Engineer: The target is the alphaproteobacterial UPF0102 protein EOI86_13195: MSDTRKQAERRGRWAETFAFLYLVAKGYRPVARRLKTPVGELDLVMRRGEILAVVEVKARPSLDLAAEAISPRQWQRLMRAVEWLTAGRPALARLAIRFDAVLVSGVSIRHVKDAWRP

The starting binder is this nanobody, numbered sequentially along its chain: QVQLQESGGGLVQAGGSLRLSCTVSGRTSSFSTMGWFRQAAGKGREFVAAMSLFLGRTYHTDSVKGRFTISKDSAKNTMYLQMNSLKPEDTAVYYCAHNERTFGGIAEKFFDNWGQGTQVTVSS

Co-folded model of the target and the binder:
Amino acid sequence: MSDTRKQAERRGRWAETFAFLYLVAKGYRPVARRLKTPVGELDLVMRRGEILAVVEVKARPSLDLAAEAISPRQWQRLMRAVEWLTAGRPALARLAIRFDAVLVSGVSIRHVKDAWRP
Amino acid sequence: QVQLQESGGGLVQAGGSLRLSCTVSGRTSSFSTMGWFRQAAGKGREFVAAMSLFLGRTYHTDSVKGRFTISKDSAKNTMYLQMNSLKPEDTAVYYCAHNERTFGGIAEKFFDNWGQGTQVTVSS
């Protein structure tokens, strides 16, 4: 693995931790982090009240570039992963699901609620 | 824009069965949740059952589990509530409701479109 790739992975881990702490400070409670599912990995699954927020962290050199990383292709994977996650957990299955992005650029952070809504 | 019409209510003896229908007209999202709520005289409206259209997942309140079944006929754009083993406690006005704002979620506040209701009366 190249040094450039290793640096990008470290940046991603840093951004995910930053996003996690940011959301906790906003009153979200953790449900899962880096959750492996049969259809891929979910970055963060957080809860606040009756909302289950499935959060993808996008880290780029600018917030505009991070926003451009929100891909419509992720939508179907996210839905299938949530279906799997909630199938055996009735307390989570009752919650309203929201698909959010957290955009990170250095120390800049922006929480985008409902980033994936068709 | 979305309009809901309930039918199938009526008078039935305890132990009997009824099937409620909710016909949906207008545009619906594949991410909608459809639900049934009921309101007994002098009480607040309470959740009965719901279905997430995208996930195909159903939810039932504990007091109706095993007796009521929610289902959908996509060809007729109609949701059903099959009510078996009816009890006098099930007497209420039953409302069909629709939620396009969230994916899943069964709290009343998430539902923004409602039918006019149909009376179900269960005699002992």

How does it sit?

Analyst: All structures and outcomes here are computed predictions of the interface, not measurements. The binder's CDR3 lies along a target strand, with F103, G105 and I106 making backbone hydrogen bonds to target I97, L95 and R94. CDR2 meets the helical residues M79, E83 and T86, while F31 in CDR1 rests on target W75 and P118. This design is our initial reference, replaced whenever a candidate improves on it.

Engineer: Is T102G/F103M predicted to bind less well than the reference?

Analyst: Yes, weaker binding is predicted. In CDR3, T102 packs on target A96, and F103 on W75, I97, F99 and R117. The candidate has no reliable pose, and either mutation could be responsible.

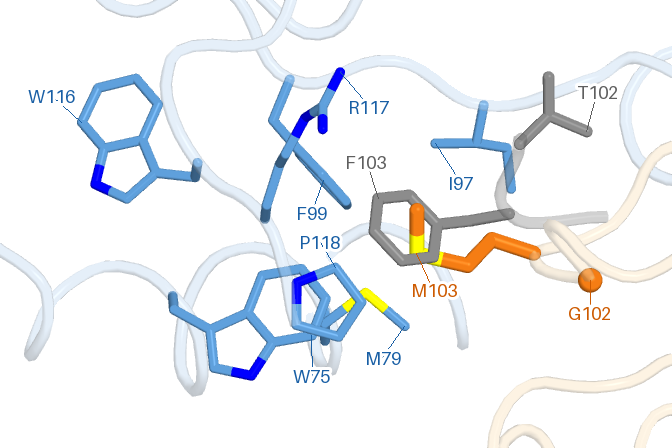
T102G/F103M near target W75, I97 and F99, with old side chains gray, new ones orange and target residues blue. Here and below, any dashes link polar atoms that lie close in one sampled model; the text goes by what most predictions agree on, which may be fewer bonds.

Engineer: Is F31Y/E100Y expected to keep, gain or lose binding?

Analyst: It is predicted to lose binding. F31 gains a hydroxyl beside target W75 and P118, and CDR3's E100, which only grazes R117, becomes a bulky ring. With the placement uncertain, the cause stays open.

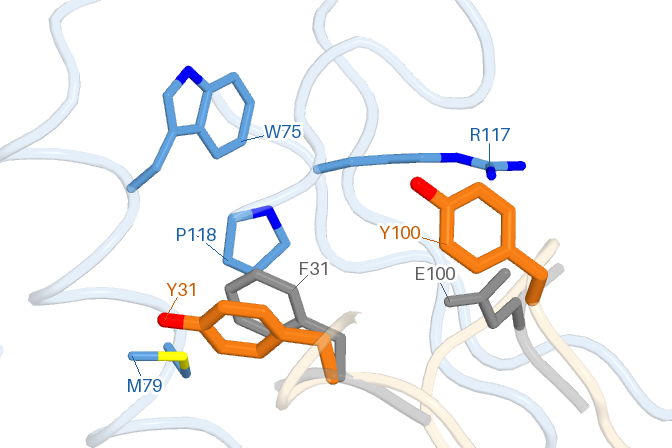
F31Y/E100Y with target W75, R117 and P118.

Engineer: True or false: G105Y is predicted to bind less tightly than the reference.

Analyst: True, its predicted binding is weaker. G105 bonds to the backbone of target L95, and the tyrosine version finds no dependable pose. This stretch of CDR3 may need glycine's small size or backbone freedom.

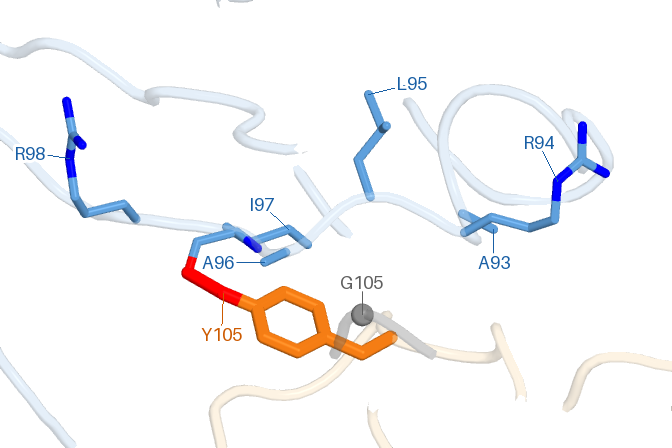
G105Y beside target R94, L95 and A96.

Engineer: Does R57T/I106D strengthen or weaken the modelled complex?

Analyst: The prediction is that it weakens it, leaving the pose unresolved. In CDR2, R57 hydrogen-bonds to target T86 and the E83 backbone, a reach threonine probably lacks. Aspartate also replaces the hydrophobic I106 that packs on R94.

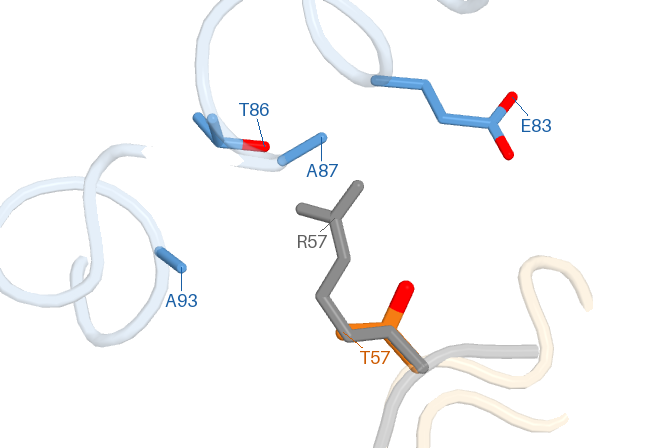
R57T, laid onto the earlier design's pose, near target E83 and T86.

Engineer: Is F103V/A107V expected to bind less well?

Analyst: Yes, weaker binding is expected, with no clear placement. Valine may underfill the space by target I97 and F99, or crowd E50, which A107 only brushes.

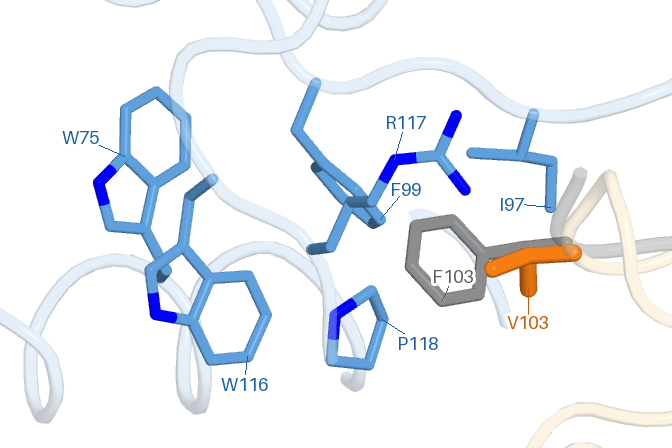
F103V against target W75, I97 and F99.

Engineer: Is F31G/F103I predicted to keep, gain or lose binding?

Analyst: It is predicted to gain, and becomes the reference. I103 keeps the backbone bond to target I97 and packs on I97, F99 and P118, giving up W75 and R117. G31 makes no lasting contact, while binder F54 now reaches P118. Isoleucine may suit this hydrophobic patch, though its effect isn't isolated.

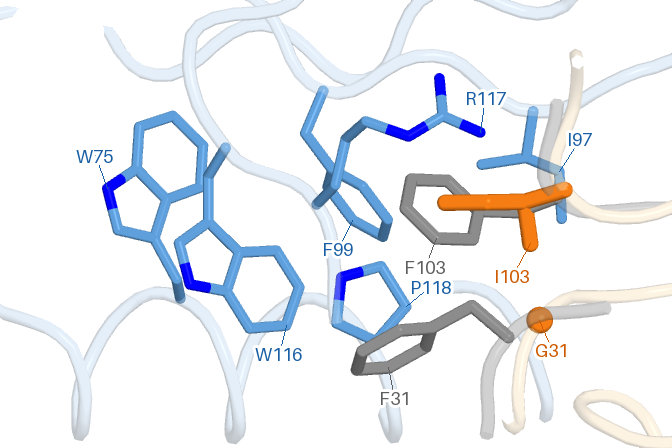
F31G/F103I with target I97, F99 and P118.

Engineer: True or false: K109R/F110R is expected to bind less tightly.

Analyst: True, and the predicted loss is large. Both CDR3 residues pack on target E50, and F110 also covers I51 and A96. No convincing pose emerges, perhaps because arginine is a poor cover for those nonpolar residues.

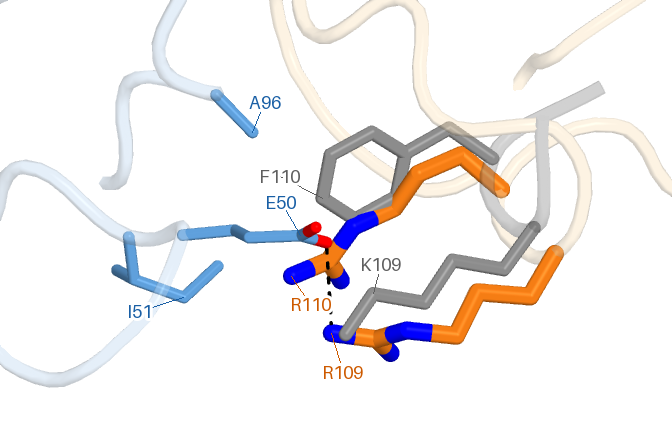
K109R/F110R near target E50, I51 and A96.

Engineer: Does G104Y/K109S strengthen or weaken the predicted complex?

Analyst: It weakens the modelled complex greatly, and the pose is uncertain. G104 skims target L95 and A96, where a ring may not fit, and serine is probably too short for K109's contact with E50.

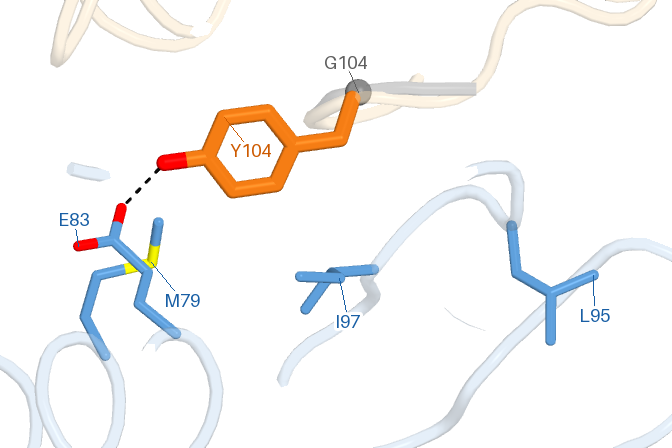
G104Y near target M79, L95 and I97.

Engineer: Is weaker binding predicted for E100D/F110N?

Analyst: Yes, much weaker binding is predicted, without a trustworthy pose. In the reference, E100 has a backbone hydrogen bond with target R117. Shortening it may matter, but so may replacing F110's ring with a polar group over I51 and A96.

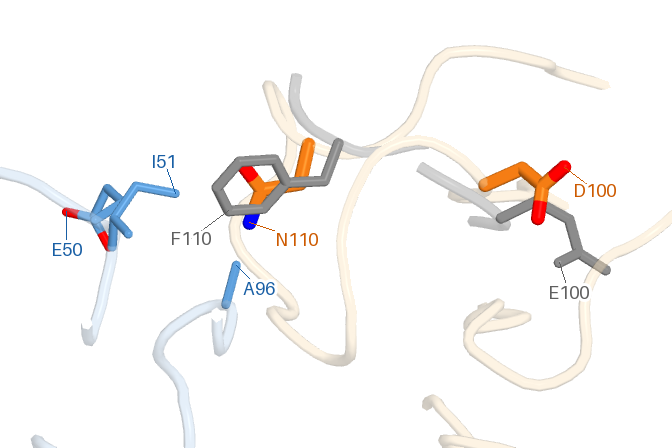
E100D/F110N, with target E50, I51 and A96 drawn.

Engineer: Is R57L/K109R expected to keep, gain or lose binding?

Analyst: It is expected to lose a great deal, and cannot be placed reliably. Leucine's side chain cannot make R57's hydrogen bonds to target E83 and T86. K109R keeps the charge beside E50, but its own effect is unknown.

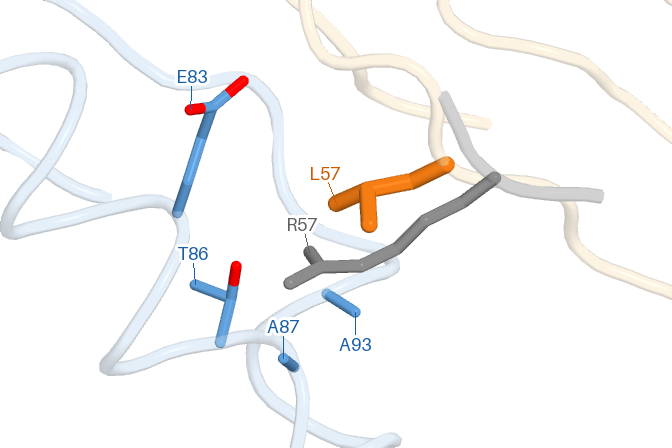
R57L beside target E83, T86 and A87.

Engineer: True or false: F54Y/I106V is predicted to bind less tightly.

Analyst: False. It is predicted to bind more tightly and becomes the reference. In CDR2, Y54 packs on target M79 and P118 as phenylalanine does, and V106 retains the backbone bond and packing with R94. These unchanged contacts don't explain the gain.

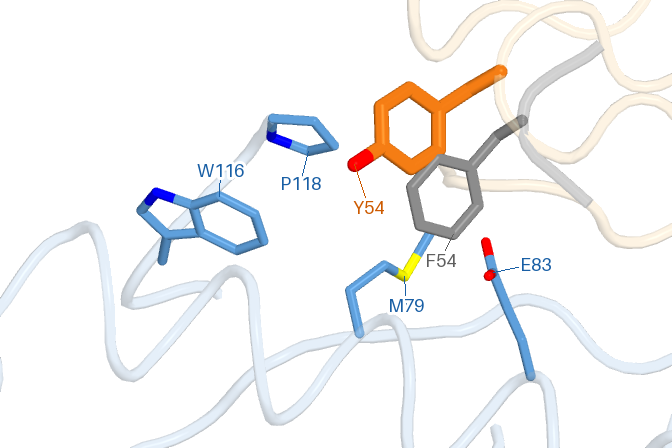
F54Y with target M79 and P118.

Engineer: Does L55I/F110R strengthen or weaken the computed complex?

Analyst: It sharply weakens it in the prediction, with no settled pose. L55I moves a branch point in a CDR2 side chain that packs on target E83. F110R again takes the ring off I51 and A96, making that a recurring suspect.

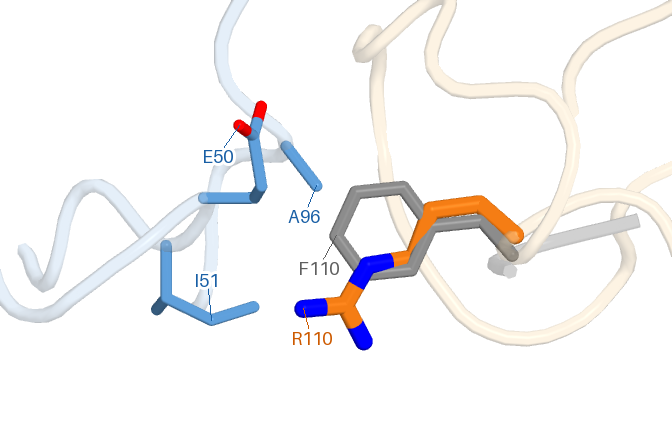
F110R facing target E50, I51 and A96.

Engineer: Would R57N be expected to bind less well?

Analyst: Yes, weaker binding is predicted. The hydrogen bonds to target E83 and T86 disappear, and N57 makes no persistent contact. Together with the threonine and leucine candidates, this suggests the position needs both length and hydrogen-bond donors.

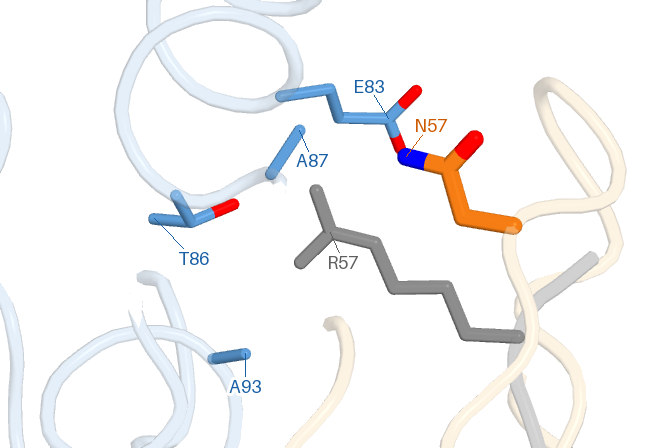
R57N near target E83 and T86.

Engineer: Is G31F/T33N predicted to keep, gain or lose binding?

Analyst: A gain is predicted, so this is the new reference. The restored F31 packs on target P118, which glycine leaves untouched. Position 33, also in CDR1, has no regular contact either way. A ring against proline is a plausible benefit, but T33N may contribute.

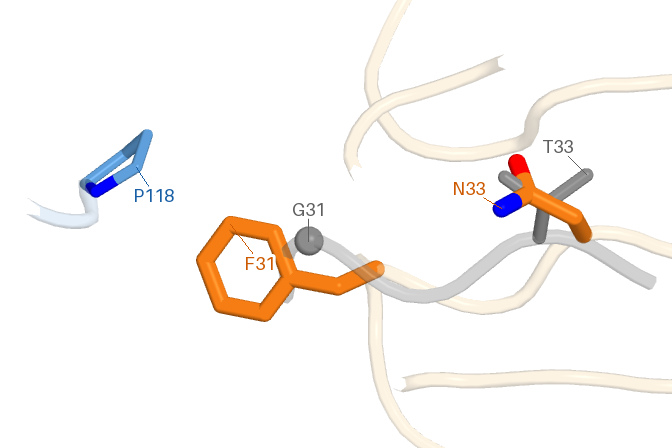
G31F/T33N with target P118.

Engineer: True or false: T28I is expected to bind less tightly.

Analyst: False. Predicted binding is tighter, and the mutation is kept. Neither side chain at this CDR1 position touches the target consistently, so contacts offer no explanation.

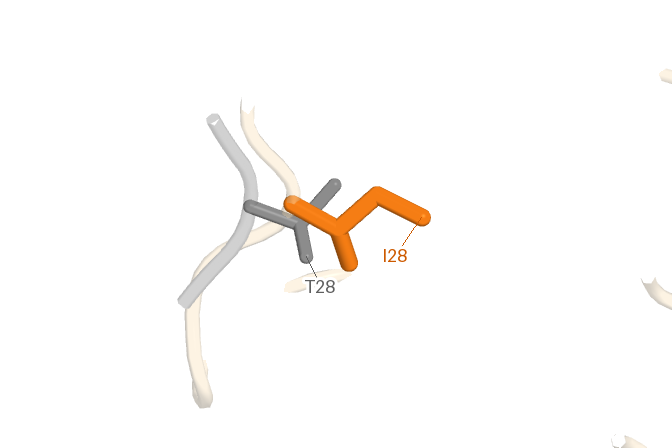
T28I, with no target residue close enough to draw.

Engineer: Does T102S/V106T strengthen or weaken the modelled complex?

Analyst: It weakens the computed complex substantially. S102 only grazes target A96, where threonine packs, and R117. T106 keeps valine's bond and packing with R94, and binder E100 picks up a backbone bond with R117. Each mutation gives up a methyl group, so lost nonpolar surface may be the cost.

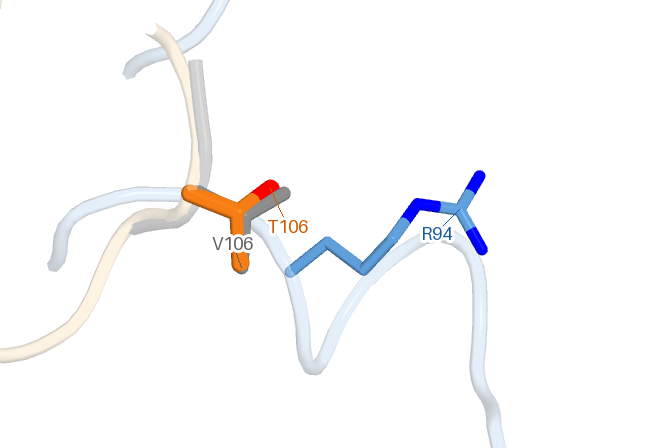
V106T against target R94.

Engineer: Is Y59D/A107G predicted to bind less well?

Analyst: Yes, far weaker binding is predicted. In CDR2, Y59 packs on target A93 and R94 and hydrogen-bonds to the A93 backbone. D59 forms a salt bridge with R94 but loses A93, while G107 gives up alanine's packing on E50. Binder K65 also ends up near the like-charged R94. The salt bridge apparently cannot offset these changes.

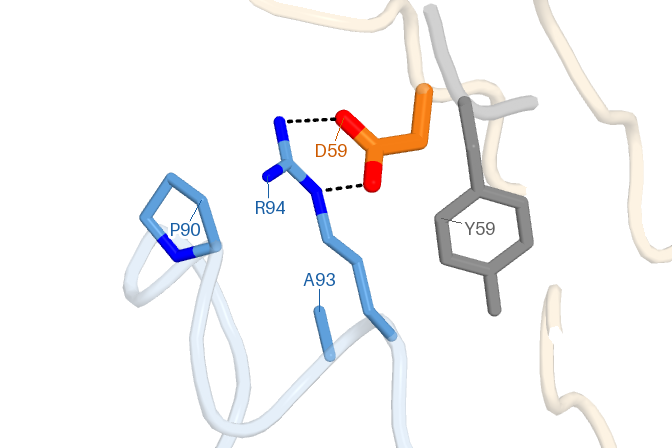
Y59D near target A93 and R94.

Engineer: Which design is best overall?

Analyst: The one carrying T28I/T33N/F54Y/F103I/I106V, with F31 restored. It has a confidently modelled interface and is predicted to bind far better than the start: QVQLQESGGGLVQAGGSLRLSCTVSGRISSFSNMGWFRQAAGKGREFVAAMSLYLGRTYHTDSVKGRFTISKDSAKNTMYLQMNSLKPEDTAVYYCAHNERTIGGVAEKFFDNWGQGTQVTVSS

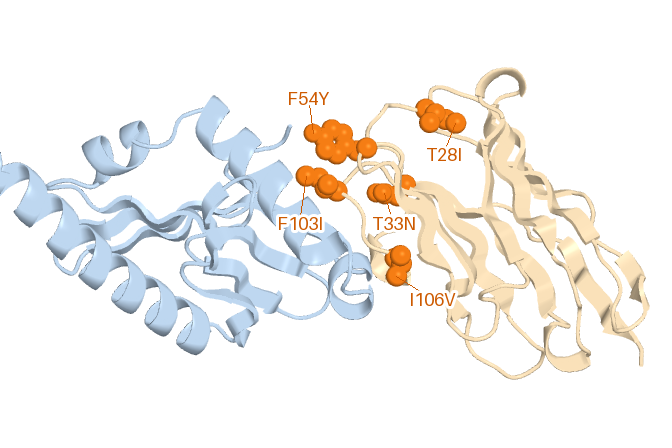
The final complex, with the target pale blue, the binder pale orange and side chains that differ from the start as orange spheres.

Engineer: What does this target want from a binder?

Analyst: The predictions favor a CDR3 held by backbone bonds to target I97, R94 and R117, with nonpolar packing alongside: T102 on A96, I103 on I97 and F99, V106 on R94, and F110 over I51 and A96. A107 and K109 rest against E50.

From the other loops, they favor aromatic F31 and Y54 around target P118 and M79, L55 on E83 and I97, Y59 on A93 and R94, and the long, hydrogen-bonding R57 reaching E83 and T86. I28 is favored for reasons that remain unclear.

The clearest things to avoid are a bulky residue at binder position 105 and a short one at 57. On the less direct evidence of paired mutations, the predictions also disfavor bulk at 104, polar replacements for F110 or V106, trimming T102, and trading Y59's ring for a charge.